# Side-chain substitutions in an antibody Fv directed at a DUF3301 protein

The starting design is an antibody Fv modelled against a DUF3301 domain-containing protein from Gallaecimonas, possibly a single domain of it.

Target sequence: MSSTLLILLTALVLWGFWRLRQQEEWARVCAARLCRQQQVQLLEVALQTRRLTRQGLLHVYVMDFSLAPQDRYQAQFVMRGRQLLNVTWPVMREQAP

Starting design: VH: EVQLVESGGGLIQPGGSLRLSCAASGFTFSSAFMSWVRQAPGKGLEWVSVIYSEGSTFYADSVKGRFTISRDNSKNTLYLQMSSLRAEDTAVYYCARQRFRSFRYWGQGTMVTVSS VL: DIQMTQSPFTLSASVGDRVTITCRASQSSDNAVNWYQQKPGKAPKLLIYADDNLRSGVPSRFSGSESGTDFTLTISSLQPEDFATYYCQQNSLYSSTFGQGTKVEIK

Numbering is sequential along each chain. Residues labelled heavy or light belong to the antibody, and all others to the target. Every structure and outcome here is computed, and none has been checked by experiment.

The light chain meets the end of a target helix, where light Asp51 forms a salt bridge with Arg36 and light Asn34 hydrogen-bonds to the neighbouring Gln39. Heavy Phe33, Tyr52 and Phe58, with light Leu93 and Tyr94, surround the loop from Leu67 to Pro69. The heavy chain's CDR-H3 reaches Gln39, Gln41 and the C-terminal tail. This design is the first lead.

## 1. Heavy phenylalanine 100 to serine

Heavy Phe100, in CDR-H3, only grazes Gln38, Gln39 and Met92. As a result of its substitution by serine, predicted affinity holds. The serine hydrogen-bonds to Gln95 and, through its backbone, to Glu94. These bonds may simply offset the loss of a loosely fitted ring. The starting design remains the current lead.

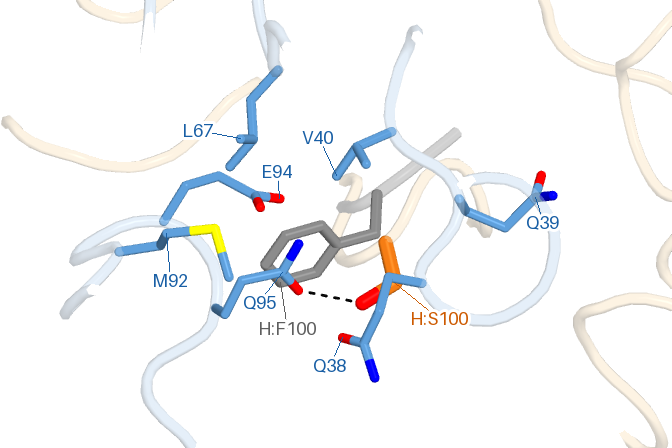
Heavy phenylalanine 100 to serine, with the old side chain in gray, the new one in orange and target residues, including Glu94 and Gln95, in blue. The close-ups each come from a single predicted structure, whose polar contacts are dashed; the text counts only contacts that most of the models share.

## 2. Light alanine 32 to glutamate

Light Ala32, in CDR-L1, lies in faint contact with Arg36 and Gln39. Once glutamate is introduced, the modelled interaction weakens greatly, and the variant is discarded. No reliable pose emerges. Although an acid near Arg36 looks attractive, there may be too little room against the helix for a long, charged side chain.

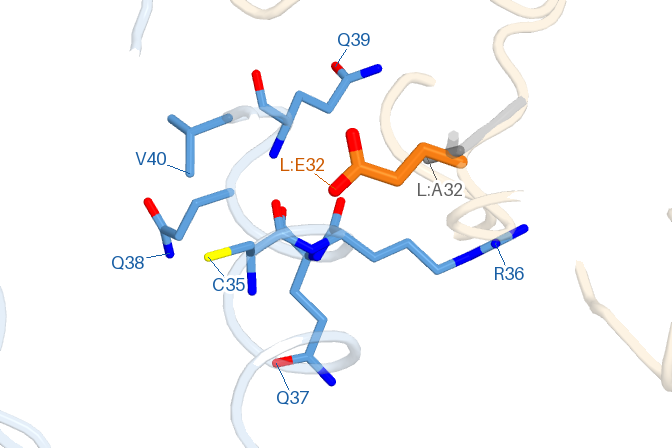
Light alanine 32 to glutamate, overlaid on the earlier design's pose beside Arg36 and Gln39.

## 3. Heavy phenylalanine 100 to arginine

This variant again replaces the ring that brushes Gln38, Gln39 and Met92. The arginine is predicted to enhance affinity, and the variant becomes the current lead. Heavy Arg100 forms a salt bridge with Glu94, hydrogen-bonds to Gln38, including its backbone, and packs against Gln39, Val40 and Leu67. The site appears to reward a long stem ending in a positive hydrogen-bond donor, a combination that neither phenylalanine nor serine offers.

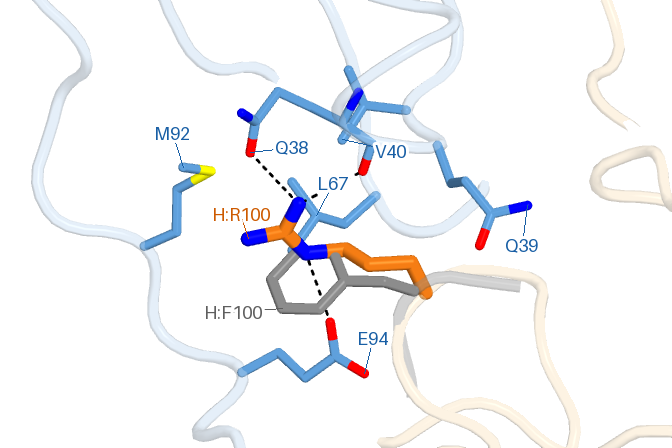
Heavy phenylalanine 100 to arginine, among Gln38, Gln39, Val40, Leu67 and Glu94.

## 4. Heavy tyrosine 105 to asparagine

Heavy Tyr105, at the end of CDR-H3, rests on the terminal Pro97. With asparagine there, computed target engagement is comparable to that of the current lead, which is retained. The asparagine makes no lasting contact, suggesting that the ring's packing on the tip of the tail contributes little.

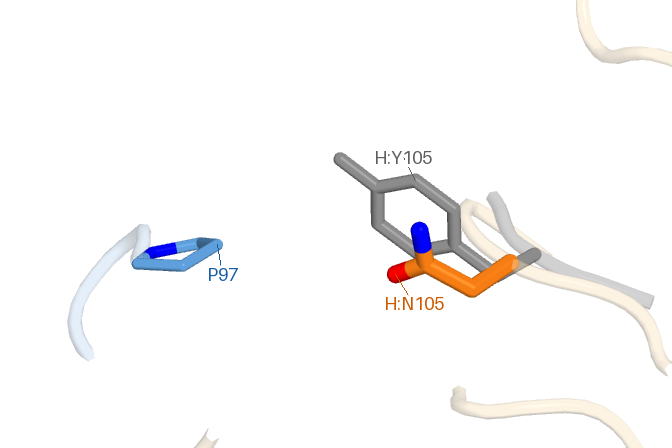
Heavy tyrosine 105 to asparagine, near Pro97.

## 5. Heavy phenylalanine 58 to tryptophan

Heavy Phe58, in CDR-H2, lies against Pro69. Under substitution by tryptophan, the interface is expected to become neither stronger nor weaker, so phenylalanine stays. The larger ring sits on the same proline and finds no further partner. Aromatic faces pair well with proline, and the smaller ring probably covers what is available.

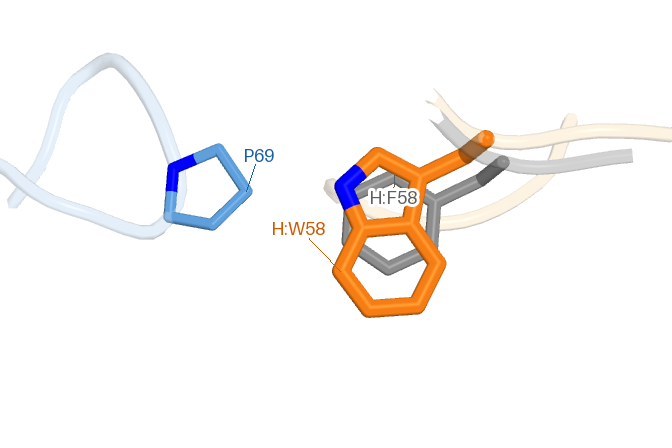
Heavy phenylalanine 58 to tryptophan, beside Pro69.

## 6. Heavy serine 31 to glycine

Heavy Ser31, in CDR-H1, has only a glancing contact with Glu94. Predicted affinity holds when it becomes glycine, and the current lead is unchanged. The glycine has no steady partner, so the hydroxyl appears dispensable at this edge of the site.

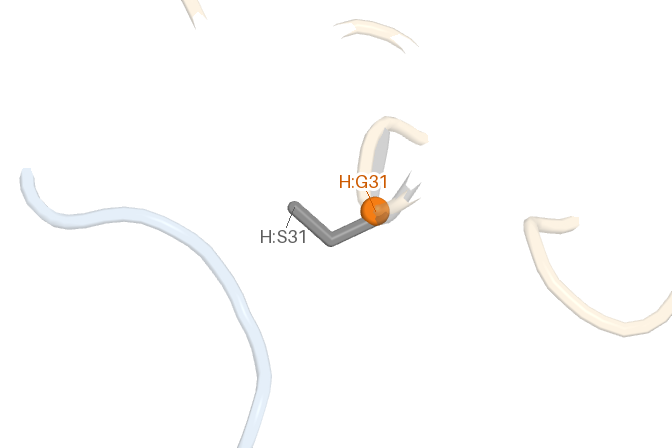
Heavy serine 31 to glycine, with no target residue close enough to be drawn.

## 7. Heavy arginine 101 to asparagine

Heavy Arg101, in CDR-H3, packs along Gln39 and Gln41 and hydrogen-bonds to the latter. Once asparagine is introduced, the modelled interaction weakens sharply, and the arginine is kept. Asparagine still lies against Gln39 but loses Gln41, presumably because it is too short. Elsewhere, heavy Glu54 loses a hydrogen bond to the Gln70 backbone.

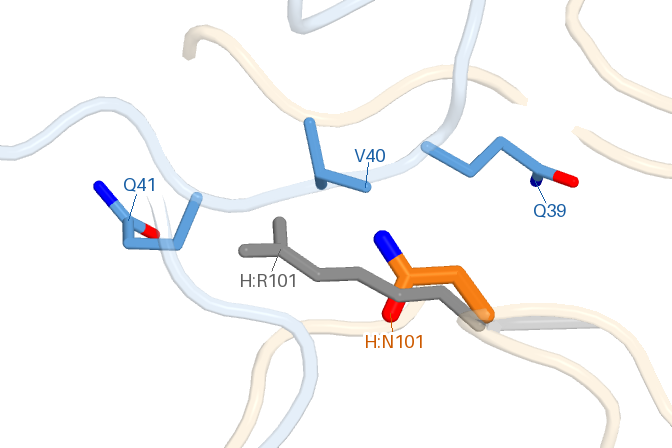
Heavy arginine 101 to asparagine, facing Gln39, Val40 and Gln41.

## 8. Light aspartate 30 to serine

Light Asp30, in CDR-L1, skims the target's Ala32 and Arg36. The serine variant is predicted to lower affinity and is not carried forward. Serine retains only a marginal contact with Arg36. Heavy Arg100 loses its packing on Gln39 and Val40, while heavy Arg99 gains a hydrogen bond to the Gln95 backbone. The aspartate may help through electrostatic attraction to Arg36, though its slight direct contacts do not settle the cause.

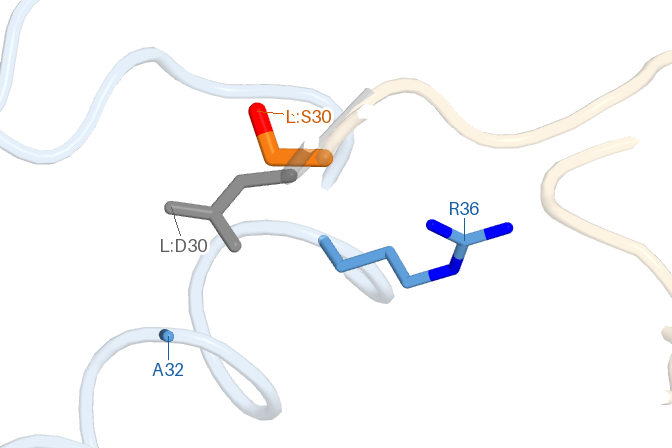
Light aspartate 30 to serine, near the target's Ala32 and Arg36.

## 9. Heavy phenylalanine 33 to serine

Heavy Phe33, in CDR-H1, covers Leu67 and Ala68. With serine in its place, computed engagement is reduced, and the current lead stands. The serine hydrogen-bonds to Glu94 but gives up the packing. A polar bond is apparently a poor exchange for shielding this hydrophobic patch from water.

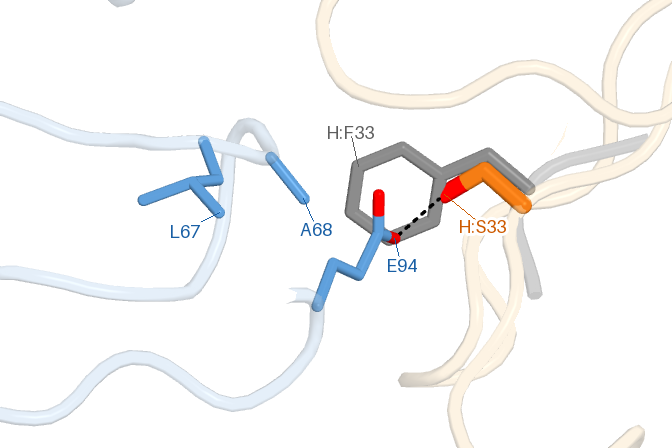
Heavy phenylalanine 33 to serine, with Leu67, Ala68 and Glu94.

## 10. Light aspartate 52 to glutamate

Light Asp52, in CDR-L2, has no persistent contact with the target. Under substitution by glutamate, the interface is expected to be about as strong as before, and aspartate is retained. The longer side chain just reaches Gln37 and carries the same charge, which probably explains the small consequence.

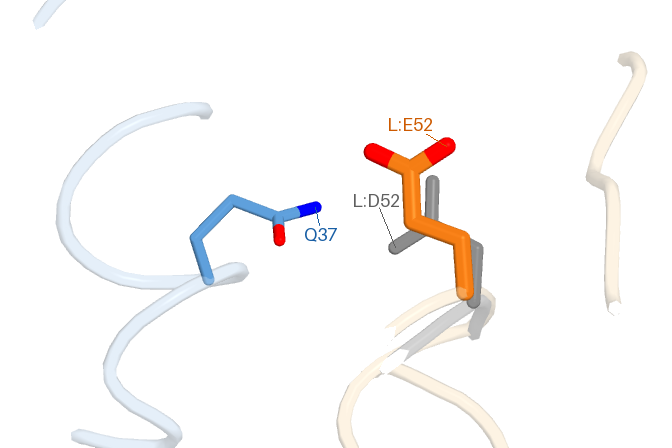
Light aspartate 52 to glutamate, near Gln37.

## 11. Heavy tyrosine 105 to phenylalanine

This substitution removes the hydroxyl from the ring resting on Pro97. As a result, predicted affinity is essentially level, and tyrosine stays. The phenylalanine touches Pro97 only lightly, while heavy Arg97 gains packing on Gln95 and light Asn53 a hydrogen bond to Gln37. Together with the asparagine variant, this suggests a tolerant position.

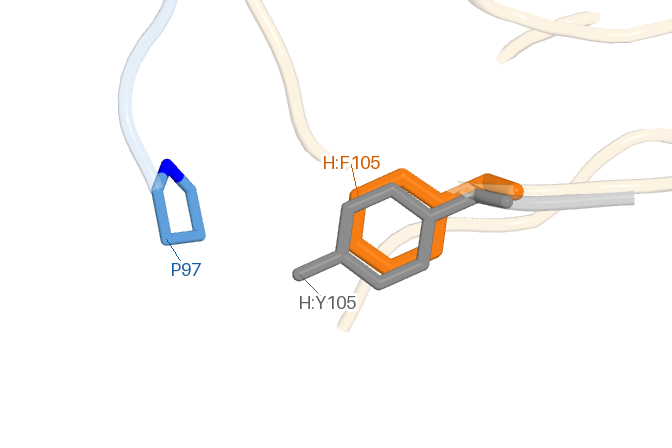
Heavy tyrosine 105 to phenylalanine, beside Pro97.

## 12. Light alanine 32 to glutamate

The alanine that grazes Arg36 and Gln39 is again replaced, now in a design carrying heavy Arg100. Once glutamate is introduced, the modelled interaction weakens severely, and the variant is set aside. As before, no dependable pose is found. Crowding remains a plausible cause, as does repulsion from light Asp30 and Asp51.

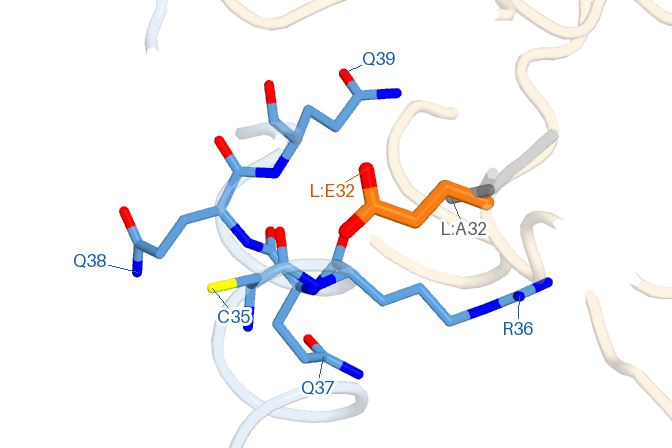
Light alanine 32 to glutamate, superimposed on the earlier design's pose beside target residues Cys35 to Gln39.

## 13. Heavy phenylalanine 33 to asparagine

Here an amide replaces the ring covering Leu67 and Ala68. The variant is predicted to lower affinity, so phenylalanine is kept. Asparagine merely brushes Leu67 and Glu94. Heavy Arg99 gains packing on Pro97 and a hydrogen bond to the Gln95 backbone, without making up the deficit. As with serine, lost hydrophobic packing is the likely reason.

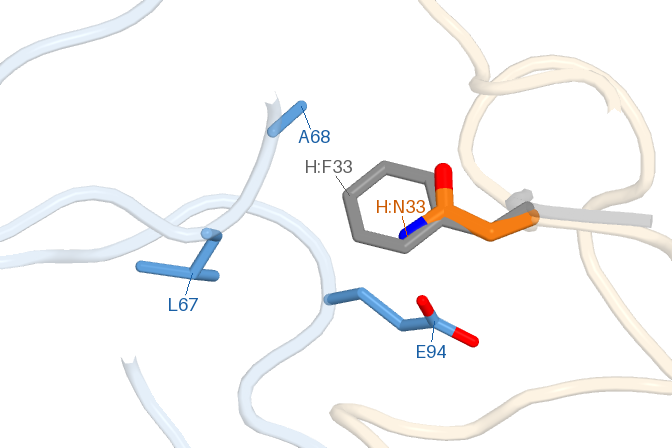
Heavy phenylalanine 33 to asparagine, with Leu67, Ala68 and Glu94.

## 14. Heavy arginine 99 to tyrosine

Heavy Arg99, in CDR-H3, sits loosely near Gln39, Glu94 and Ala96. With tyrosine there, computed engagement improves, and this variant becomes the current lead. The ring packs against Glu94, Ala96 and Pro97. Heavy Arg97 gains packing on Gln95 and a hydrogen bond to the Pro97 backbone, while heavy Arg101 loses its packing on Gln41 but keeps the hydrogen bond. A flat, rigid ring probably supports the tail better than the flexible arginine does.

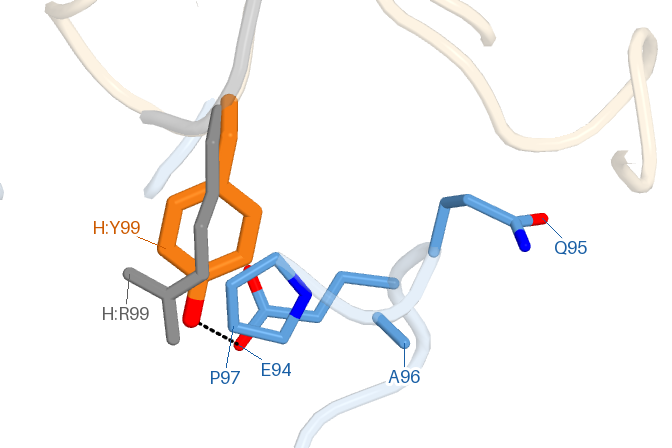
Heavy arginine 99 to tyrosine, against the tail from Glu94 to Pro97.

## 15. Heavy arginine 101 to glycine

In the current lead, heavy Arg101 lies against Gln39 and hydrogen-bonds to Gln41. Under substitution by glycine, the interface is expected to become much weaker, and the arginine stays. Glycine scarcely contacts Gln39. Heavy Glu54 again loses its bond to Gln70, heavy Arg97 rearranges along the tail, and heavy Phe33 gains packing on Glu94. Both replacements at this position forfeit the bond to Gln41, pointing to the arginine's reach as an anchor.

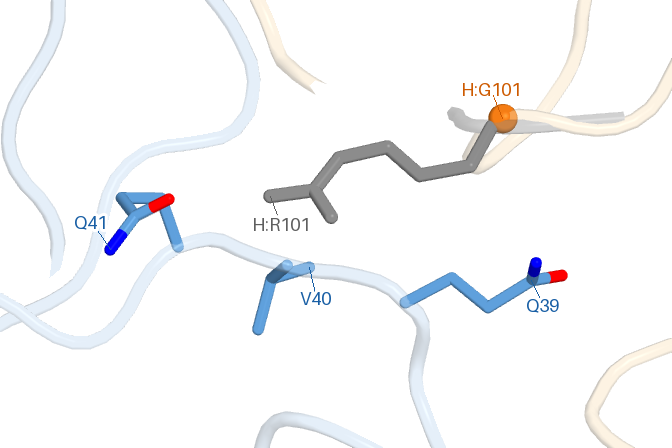
Heavy arginine 101 to glycine, facing Gln39, Val40 and Gln41.

## 16. Heavy glutamate 54 to valine

Heavy Glu54, in CDR-H2, packs against Gln70 and hydrogen-bonds to its backbone. As a result of substitution by valine, predicted affinity holds, and the current lead is retained. Valine makes no stable contact, so the glutamate's bond seems to add little. Its loss is therefore unlikely to explain the outcomes at heavy position 101.

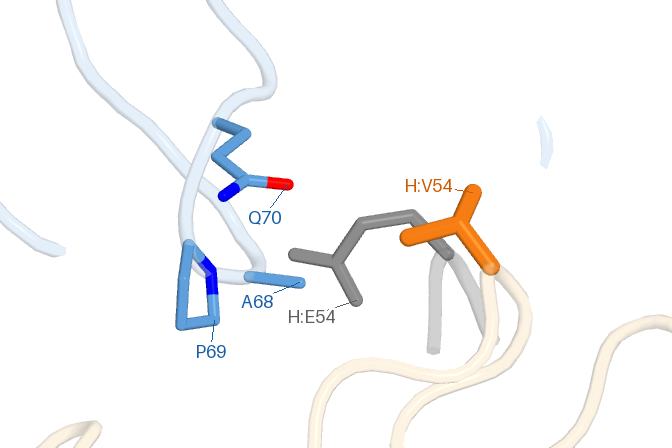
Heavy glutamate 54 to valine, near Ala68, Pro69 and Gln70.

## The resulting design and what the target favors

The best design is variant 14, which combines heavy phenylalanine 100 to arginine with heavy arginine 99 to tyrosine. It is predicted to bind far better than the starting design, although its modelled interface is only moderately certain.

Final design: VH: EVQLVESGGGLIQPGGSLRLSCAASGFTFSSAFMSWVRQAPGKGLEWVSVIYSEGSTFYADSVKGRFTISRDNSKNTLYLQMSSLRAEDTAVYYCARQYRRSFRYWGQGTMVTVSS VL: DIQMTQSPFTLSASVGDRVTITCRASQSSDNAVNWYQQKPGKAPKLLIYADDNLRSGVPSRFSGSESGTDFTLTISSLQPEDFATYYCQQNSLYSSTFGQGTKVEIK

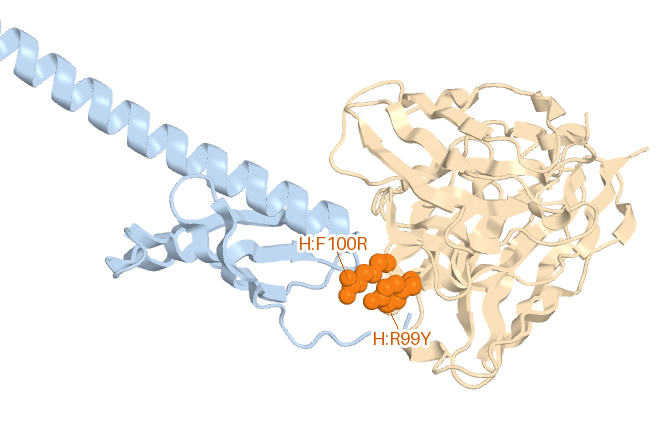
The whole final complex, with the target in pale blue, the antibody in pale orange and the side chains that differ from the start as orange spheres.

The predictions favor an interface centred on CDR-H3: an aromatic ring at heavy 99 against the tail, an arginine at heavy 100 spanning Gln38 and Glu94, and another at heavy 101 reaching Gln41. They also favor a hydrophobic ring at heavy 33 over Leu67 and Ala68 and, near Arg36, an aspartate at light 30 and a small residue at light 32. Heavy 31, 54, 58 and 105 and light 52 tolerate the substitutions tried, without predicted gain. The changes to avoid, on these predictions, are shortening heavy Arg101, placing glutamate at light 32, removing the acid at light 30 and trading the ring of heavy Phe33 for a small polar side chain.